User: The target is a nucleotidyl transferase of the AbiEii/AbiGii toxin family, from Sphingomonadales, possibly just one domain of it.

Target sequence: MIAMAFLDTYRQQVALLIRVLPFVAEERVFALKGGTAINLFVRDLPRLSVDIDLTYLPVEDRAASLAAIDAAMLRIAKRIEKGIRGARVHASRSAGENIVTKLIVRADEVQIKIEV

Starting nanobody: QVQLVESGGGLVRTGGSLRLSCAASGSTLKDSLVKWYRQAPGLQREWIATIIPGVFENYASSVEGRFTGSRENEETVYLYLNNLEPEDTAVYYCEVFLVEDLEDYWGQGTQVTVSS

Structure prediction before any mutation:
Amino acid sequence: MIAMAFLDTYRQQVALLIRVLPFVAEERVFALKGGTAINLFVRDLPRLSVDIDLTYLPVEDRAASLAAIDAAMLRIAKRIEKGIRGARVHASRSAGENIVTKLIVRADEVQIKIEV
Amino acid sequence: QVQLVESGGGLVRTGGSLRLSCAASGSTLKDSLVKWYRQAPGLQREWIATIIPGVFENYASSVEGRFTGSRENEETVYLYLNNLEPEDTAVYYCEVFLVEDLEDYWGQGTQVTVSS
């Protein structure tokens, strides 16, 4: 009974992830951390969160890297809200450095996270 | 009604190559997650690849470097099998999760036989 509702929520989360991934992929400064995370989330039922974990690729000064991460995350957030009807994105900033390191994407009563 | 058809299997010598296809009718694979599995006689079904067309590809270690996925149109995903070995002999299946339906679909499989 509850298991059926949970499976529907999980499928909605996977669907949202599939719709969101192309917008994330446009930011060439990031790579997805281990395709293993996506395989686990899609392969197995509900105990796994549906998250996109990113690695910043360029080797740069810390200040430059943080600024580039912030800008790329904000671009991703804007593209998602423009490109996916009904999607809302909340950007979380790091306490010490005040840059965006996490996005929470919500649509159709489900959410996924994008983290650096 | 969505139907998936695998094709492209056959008999090939060791070291040979084949191109498998997973074709959808009744829908598009644009917003989909495609998985490939294989099952040899007497063995459990083995995951070999996960593909989000145009975005993401991940492969099992047993086939990495030899198998490559691609999408040439919105109705068909391909799996290129190179440097085939006798242990690659199996029935190959595609499984597709469609975002529009929130459902998984399976094909009936295509036989690959690799001779010495």

How does this design sit on the target?

Advisor: It lies against a largely helical, hydrophobic surface. With each chain numbered sequentially, not by an antibody scheme, Leu33 in CDR1 and Ile52 in CDR2 meet target Ile18. Also in CDR2, Val55 covers target Leu21 and Pro22, and Phe56 reaches target Leu32. In CDR3, Phe97, Val99 and Leu102 line the target helix from Arg11 to Arg19, and Asp104 forms a salt bridge with that Arg11. All structures and effects here come from comparing computed models, not from measurements.

User: Claim: the L33F/F56L candidate binds better than the starting design. Agree or disagree?

Advisor: Disagree; it is predicted to bind far worse. A bulky ring replaces the leucine against target Ile18, while the ring against target Leu32 is removed. Crowding near Ile18 is plausible, but the candidate cannot be placed reliably, so no new contacts confirm it.

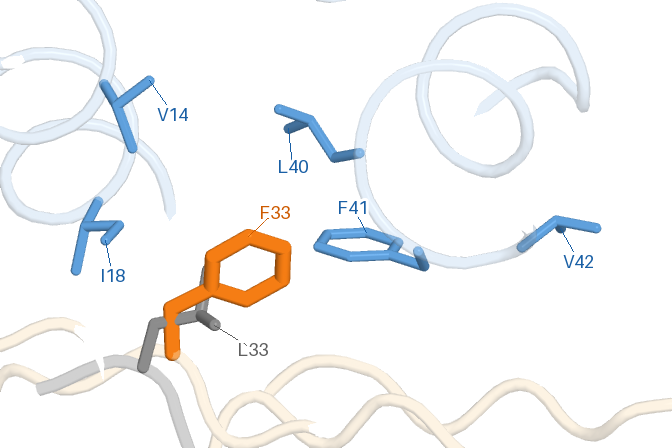
L33F, with the old side chain gray, the new one orange, and target residues including Val14, Ile18 and Leu40 blue. Each close-up shows one of several predicted models, with close polar atoms joined by dashes; a bond that most other predictions lack is treated as absent in the text.

User: Does F97M/V99R make a better or a worse binder?

Advisor: A much worse one, by prediction. Binder Phe97 spans target Arg11, Val14, Ala15 and Ile18, and binder Val99 meets Ala15, Ile18 and Arg19. Losing the broad ring could hurt, as could putting a positive charge beside Arg19, though no trustworthy pose emerges to distinguish them.

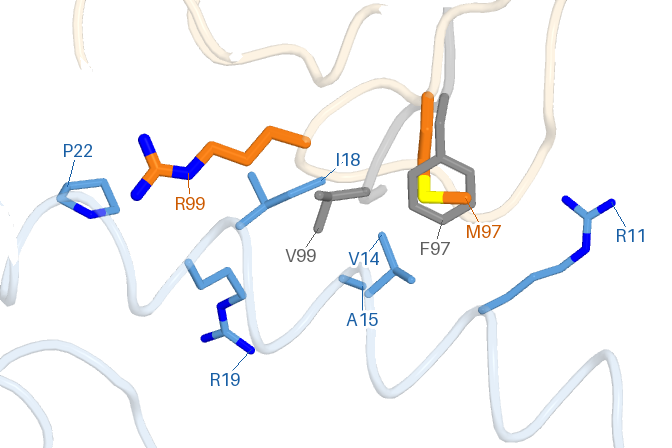
F97M/V99R along the target helix from Arg11 to Pro22.

User: If T50L/F56V/L102Y were made, would it lose grip on the target?

Advisor: Yes, its grip is expected to loosen. Binder Leu50 gains target Phe41, and Val56 keeps target Leu32. Binder Tyr102 extends from target Gln12 to Ala15 and Arg11, with a backbone hydrogen bond to the latter. However, binder Ile52 leaves target Ile18, so the additions may come at the cost of central packing.

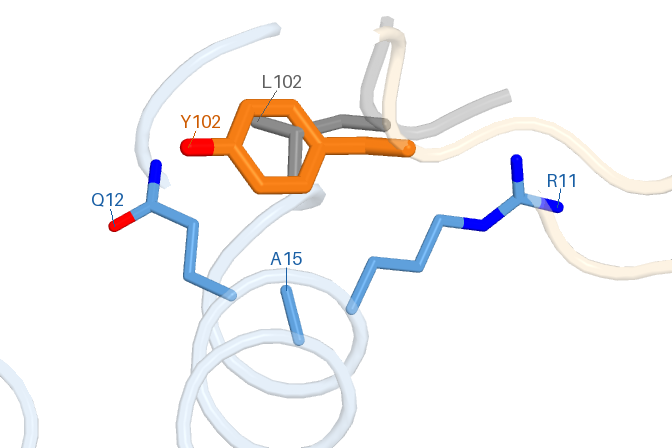
L102Y beside target Arg11, Gln12 and Ala15.

User: Would D31P/F56L/N58Q tighten or loosen the grip?

Advisor: Likely neither; predicted binding is about equal, and the starting design remains the current lead. Binder position 31 still only grazes target Ile18, Leu56 keeps target Leu32, and Gln58 newly reaches target Ala37. Since F56L is tolerated here, L33F becomes the likelier cause of the first candidate's drop.

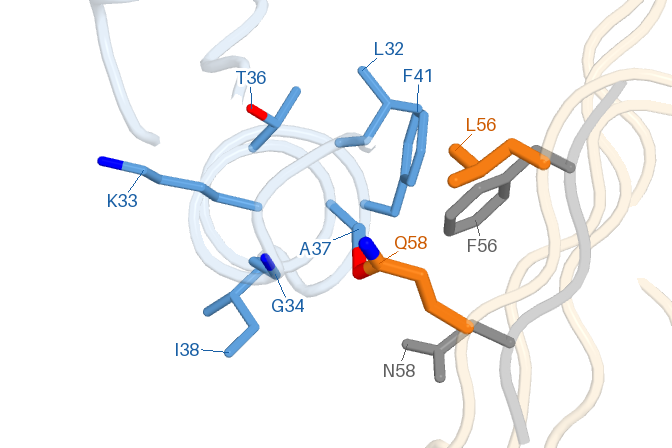
F56L/N58Q near target Leu32, Ala37 and Phe41.

User: Claim: S32V/F97V improves on the current lead. Agree or disagree?

Advisor: Disagree; modelled binding is far weaker, with no dependable placement. Binder Ser32 only skims target Ile18, whereas Phe97 covers a stretch of target helix that valine could hardly span. Both candidates lacking that ring fare badly, suggesting it is an anchor, although neither changes it alone.

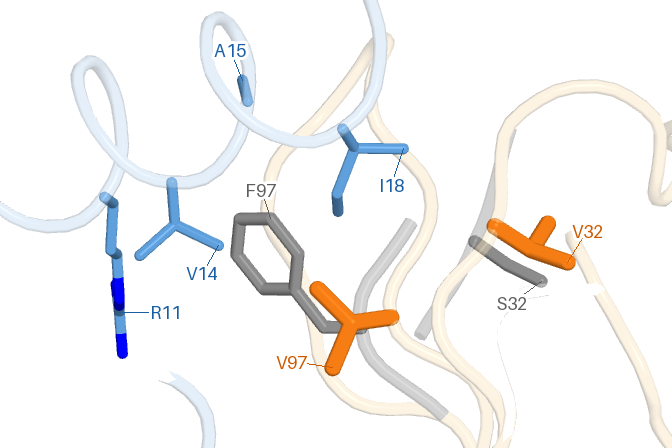
S32V/F97V with target Arg11, Val14, Ala15 and Ile18.

User: How would you assess V99A/E100D, better or worse?

Advisor: Better, according to the prediction, and it becomes the current lead. Binder Ala99 retains target Ala15 and Ile18 while giving up Arg19. That arginine now forms a salt bridge with binder Asp100, where glutamate had no lasting partner. Binder Ile52 loses target Ile18. The shorter side chains may let CDR3 settle more comfortably, but their contributions cannot be separated.

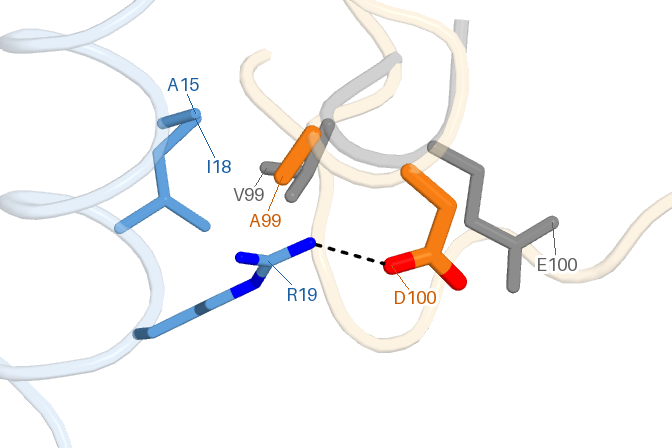
V99A/E100D facing target Ala15, Ile18 and Arg19.

User: Would that new lead lose grip with D100E/E103P?

Advisor: Yes, its predicted grip loosens greatly, and its pose becomes uncertain. The replacements lengthen the acid paired with target Arg19 and put proline where glutamate brushes target Arg11. Because the starting design accommodates Glu100, proline's restriction of the CDR3 backbone is the stronger suspect.

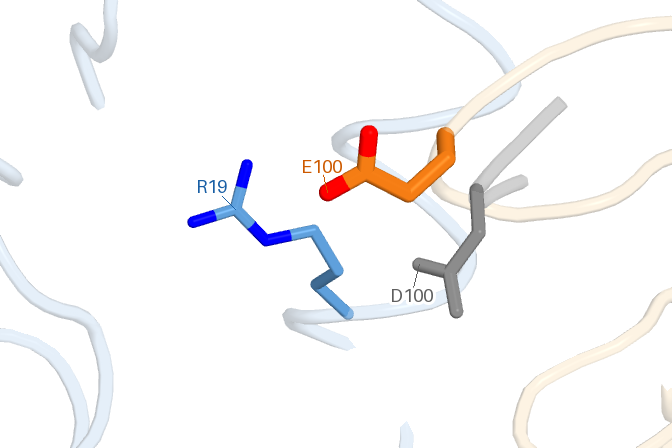
D100E next to target Arg19.

User: Would P53S/D104T tighten or loosen the hold?

Advisor: Tighten it, in the model, so both replacements carry forward. Binder Pro53 has no stable contact, but serine hydrogen-bonds to the backbone of target Ile18 and rests against Pro22. Binder Ile52 now meets target Ile18 and Leu21, and binder Asp31 meets target Arg19. Thr104 gives up the salt bridge to target Arg11, a loss that better seating of CDR2 may outweigh.

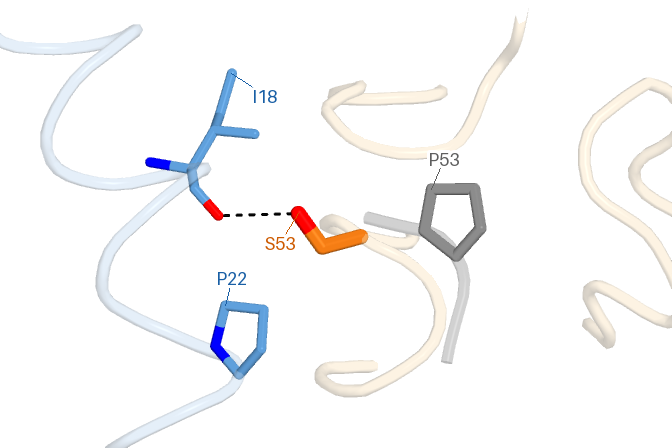
P53S beside target Ile18 and Pro22.

User: Claim: V55I/A99V is a better binder than the current lead. Agree or disagree?

Advisor: Disagree; it is computed to bind worse. Binder Ile55 keeps target Leu21 and Pro22 but loses Ala25, which valine reaches in this lead. Either residue at binder position 99 touches target Ala15, Ile18 and Arg19. Meanwhile, binder Ser53 and Asp31 lose their contacts, as though the extra bulk props the interface apart.

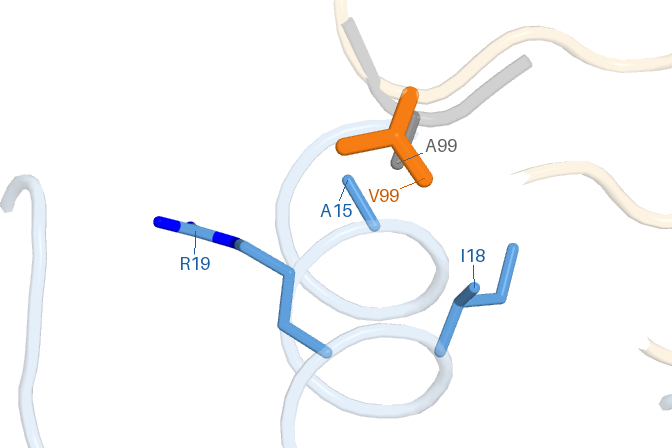
A99V against target Ala15, Ile18 and Arg19.

User: Does K35F/N58Y turn this into a better or a worse binder?

Advisor: Neither; predicted binding stays comparable, and the lead is unchanged. Binder Tyr58 gains target Ala37 and Phe41, and Phe56 adds target Ala25, while position 35 merely trades a glancing touch on target Phe41 for one on Leu40. Binder Ile52 and Ala99 lose target Ile18, and Val55 loses target Leu21, so gains and losses may cancel.

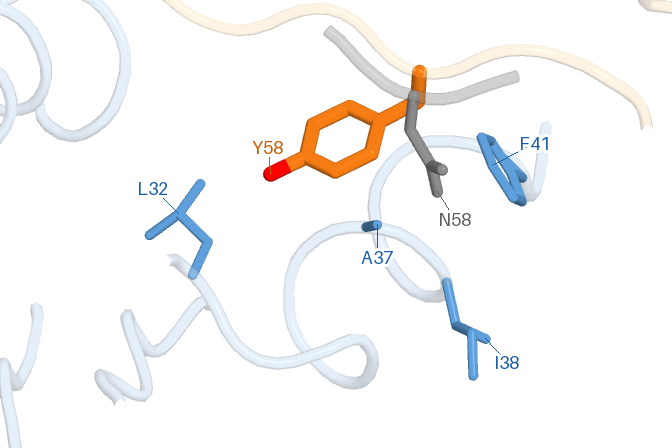
N58Y among target Leu32, Ala37, Ile38 and Phe41.

User: If F56Y/A99Q were made, would it lose grip?

Advisor: Yes, a large loss is predicted. Binder Tyr56 keeps target Leu32. Binder Gln99 hydrogen-bonds to the backbone of target Ala15 but leaves Ile18. Elsewhere in the binder, Ser53 loses its hydrogen bond, Asp31 loses target Arg19, and Ile52 loses target Leu21. Target Asp44 gains a hydrogen bond from binder Tyr37 but lies near the like-charged binder Glu95. Glutamine may be too large, shifting the whole nanobody.

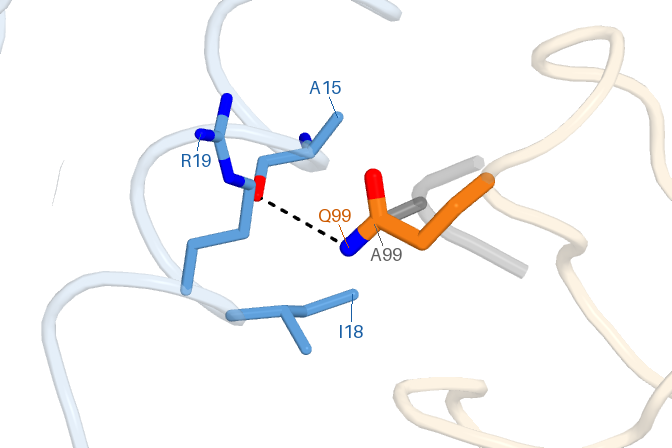
A99Q with target Ala15, Ile18 and Arg19.

User: Would V55T/D100T tighten or loosen the grip?

Advisor: Loosen it, the prediction says. Binder Val55 covers target Leu21, Pro22 and Ala25, whereas the similarly sized but polar threonine hardly reaches Ala25. Binder Ser53 also loses its contacts. Binder Asp100 has no persistent partner in this lead, nor does Thr100, which points toward the hydroxyl at 55 being unsuited to a hydrophobic patch.

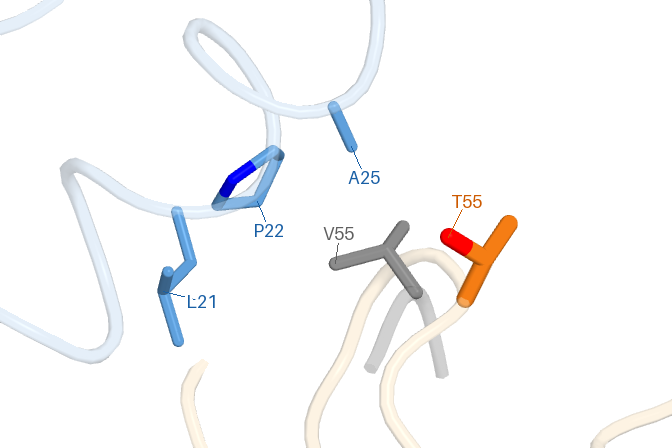
V55T near target Leu21, Pro22 and Ala25.

User: Claim: F56Y/E57I/N58W outperforms the current lead. Agree or disagree?

Advisor: Agree; it is predicted to bind better and takes the lead. Binder Trp58 covers target Leu32, Ala37 and Phe41, where asparagine made no regular contact, and binder Tyr56 spreads from target Leu32 to Leu21 and Ala25. Position 57 stays unengaged. Binder Lys35 gains a hydrogen bond to the backbone of target Leu40, while Val55 loses target Leu21. The rings plausibly bury this hydrophobic patch together. Tyr56 being acceptable here also casts suspicion on Gln99 in F56Y/A99Q.

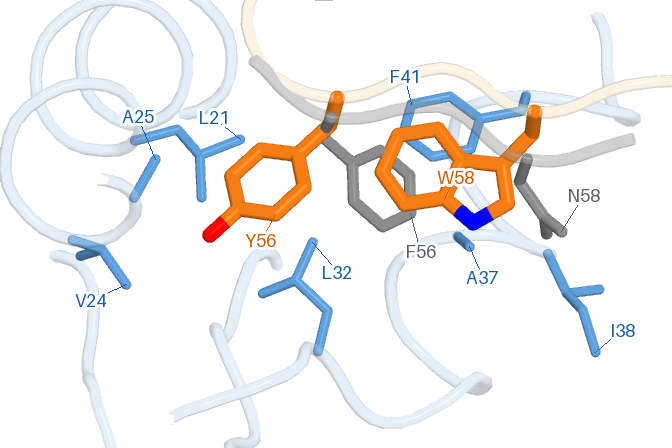
F56Y/N58W with target Leu21, Ala25, Leu32, Ala37 and Phe41.

User: Is S53Y/L102Y a change for better or worse?

Advisor: For worse, in predicted binding. Binder Tyr53 keeps the backbone hydrogen bond to target Ile18 and the Pro22 contact, and adds packing against Ile18. Binder Tyr102 adds target Ala15 to Arg11 and Gln12. Yet binder Trp47, Ile52 and Val55 lose target Phe41, Ile18 and Pro22, respectively. The large rings may displace other parts of the interface.

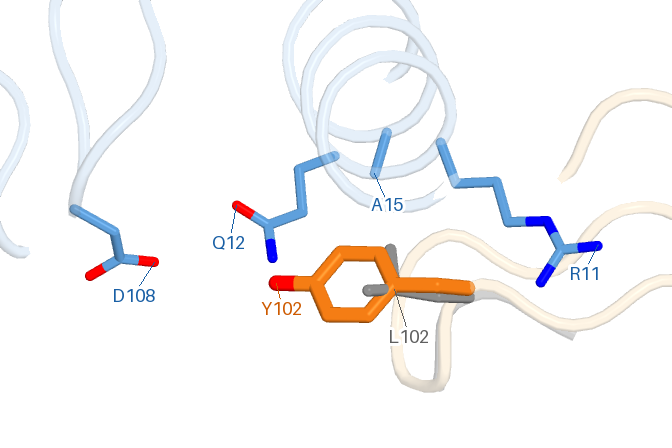
L102Y near target Arg11, Gln12, Ala15 and Asp108.

User: Would the lead lose grip with S32A/T50P?

Advisor: Yes, its modelled grip loosens. Binder position 32 stays at the fringe of target Ile18. In this lead, binder Thr50 rests on target Phe41, which proline scarcely reaches, and binder Trp58 loses target Leu32. Proline lacks a backbone NH and may disturb the strand supporting CDR2.

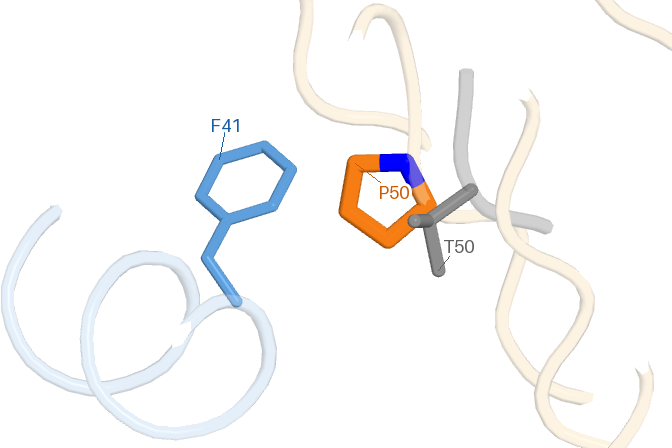
T50P beside target Phe41.

User: Would A99L/L102E tighten or loosen the hold?

Advisor: Loosen it sharply, by prediction. Binder Leu99 adds target Ile18 to Ala15 and Arg19. Binder Glu102 makes a backbone hydrogen bond to target Arg11 but forfeits leucine's packing on Arg11 and Gln12. Binder Leu33 gains target Val14, and Lys35 gains target Tyr10 and Asp44. However, the binder's Ser53 hydrogen bond disappears, Asp31 leaves target Arg19, and Phe97 leaves target Ala15. This resembles the shift with Gln99, again suggesting crowding.

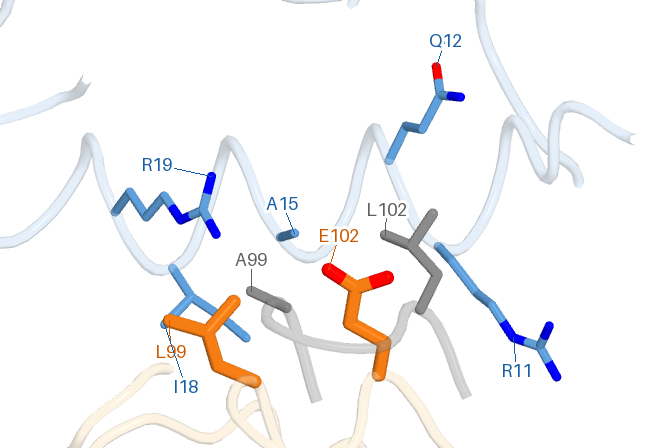
A99L/L102E along target Arg11, Gln12, Ala15, Ile18 and Arg19.

User: Which design comes out best, and what does this target want?

Advisor: The best combines V99A/E100D, P53S/D104T and F56Y/E57I/N58W. It is predicted to bind far better than the start, with a confidently modelled interface.

Final sequence: QVQLVESGGGLVRTGGSLRLSCAASGSTLKDSLVKWYRQAPGLQREWIATIISGVYIWYASSVEGRFTGSRENEETVYLYLNNLEPEDTAVYYCEVFLADDLETYWGQGTQVTVSS

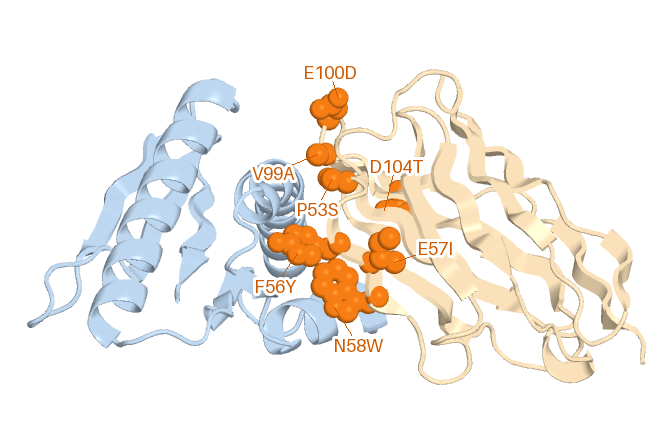
The final complex, with the target pale blue, the binder pale orange, and side chains that differ from the start as orange spheres.

The predictions favor close hydrophobic coverage of the target helix around Ile18 and the neighboring Leu32, Ala37 and Phe41 patch. Since the replacements come in groups, preferences at single positions remain inferences.

In binder CDR3, they favor a broad ring at Phe97, a small side chain at Ala99, and aliphatic Leu102 against target Arg11 and Gln12. Binder Asp100 can pair with target Arg19, though not in every model, and the salt bridge from position 104 appears dispensable.

In CDR2, they favor small, polar Ser53 for hydrogen bonding to the target backbone, compact hydrophobic Ile52 and Val55, and aromatic Tyr56 and Trp58. Binder Trp47 and Thr50 add support at target Phe41, as Leu33 does at target Ile18.

They argue against extra bulk at binder positions 33, 53 and especially 99, removing the ring at 97, polarity at 55, tyrosine or glutamate at 102, and proline at 50 or 103. A larger side chain that gains local contacts tends not to improve predicted binding when the rest of the interface gives way.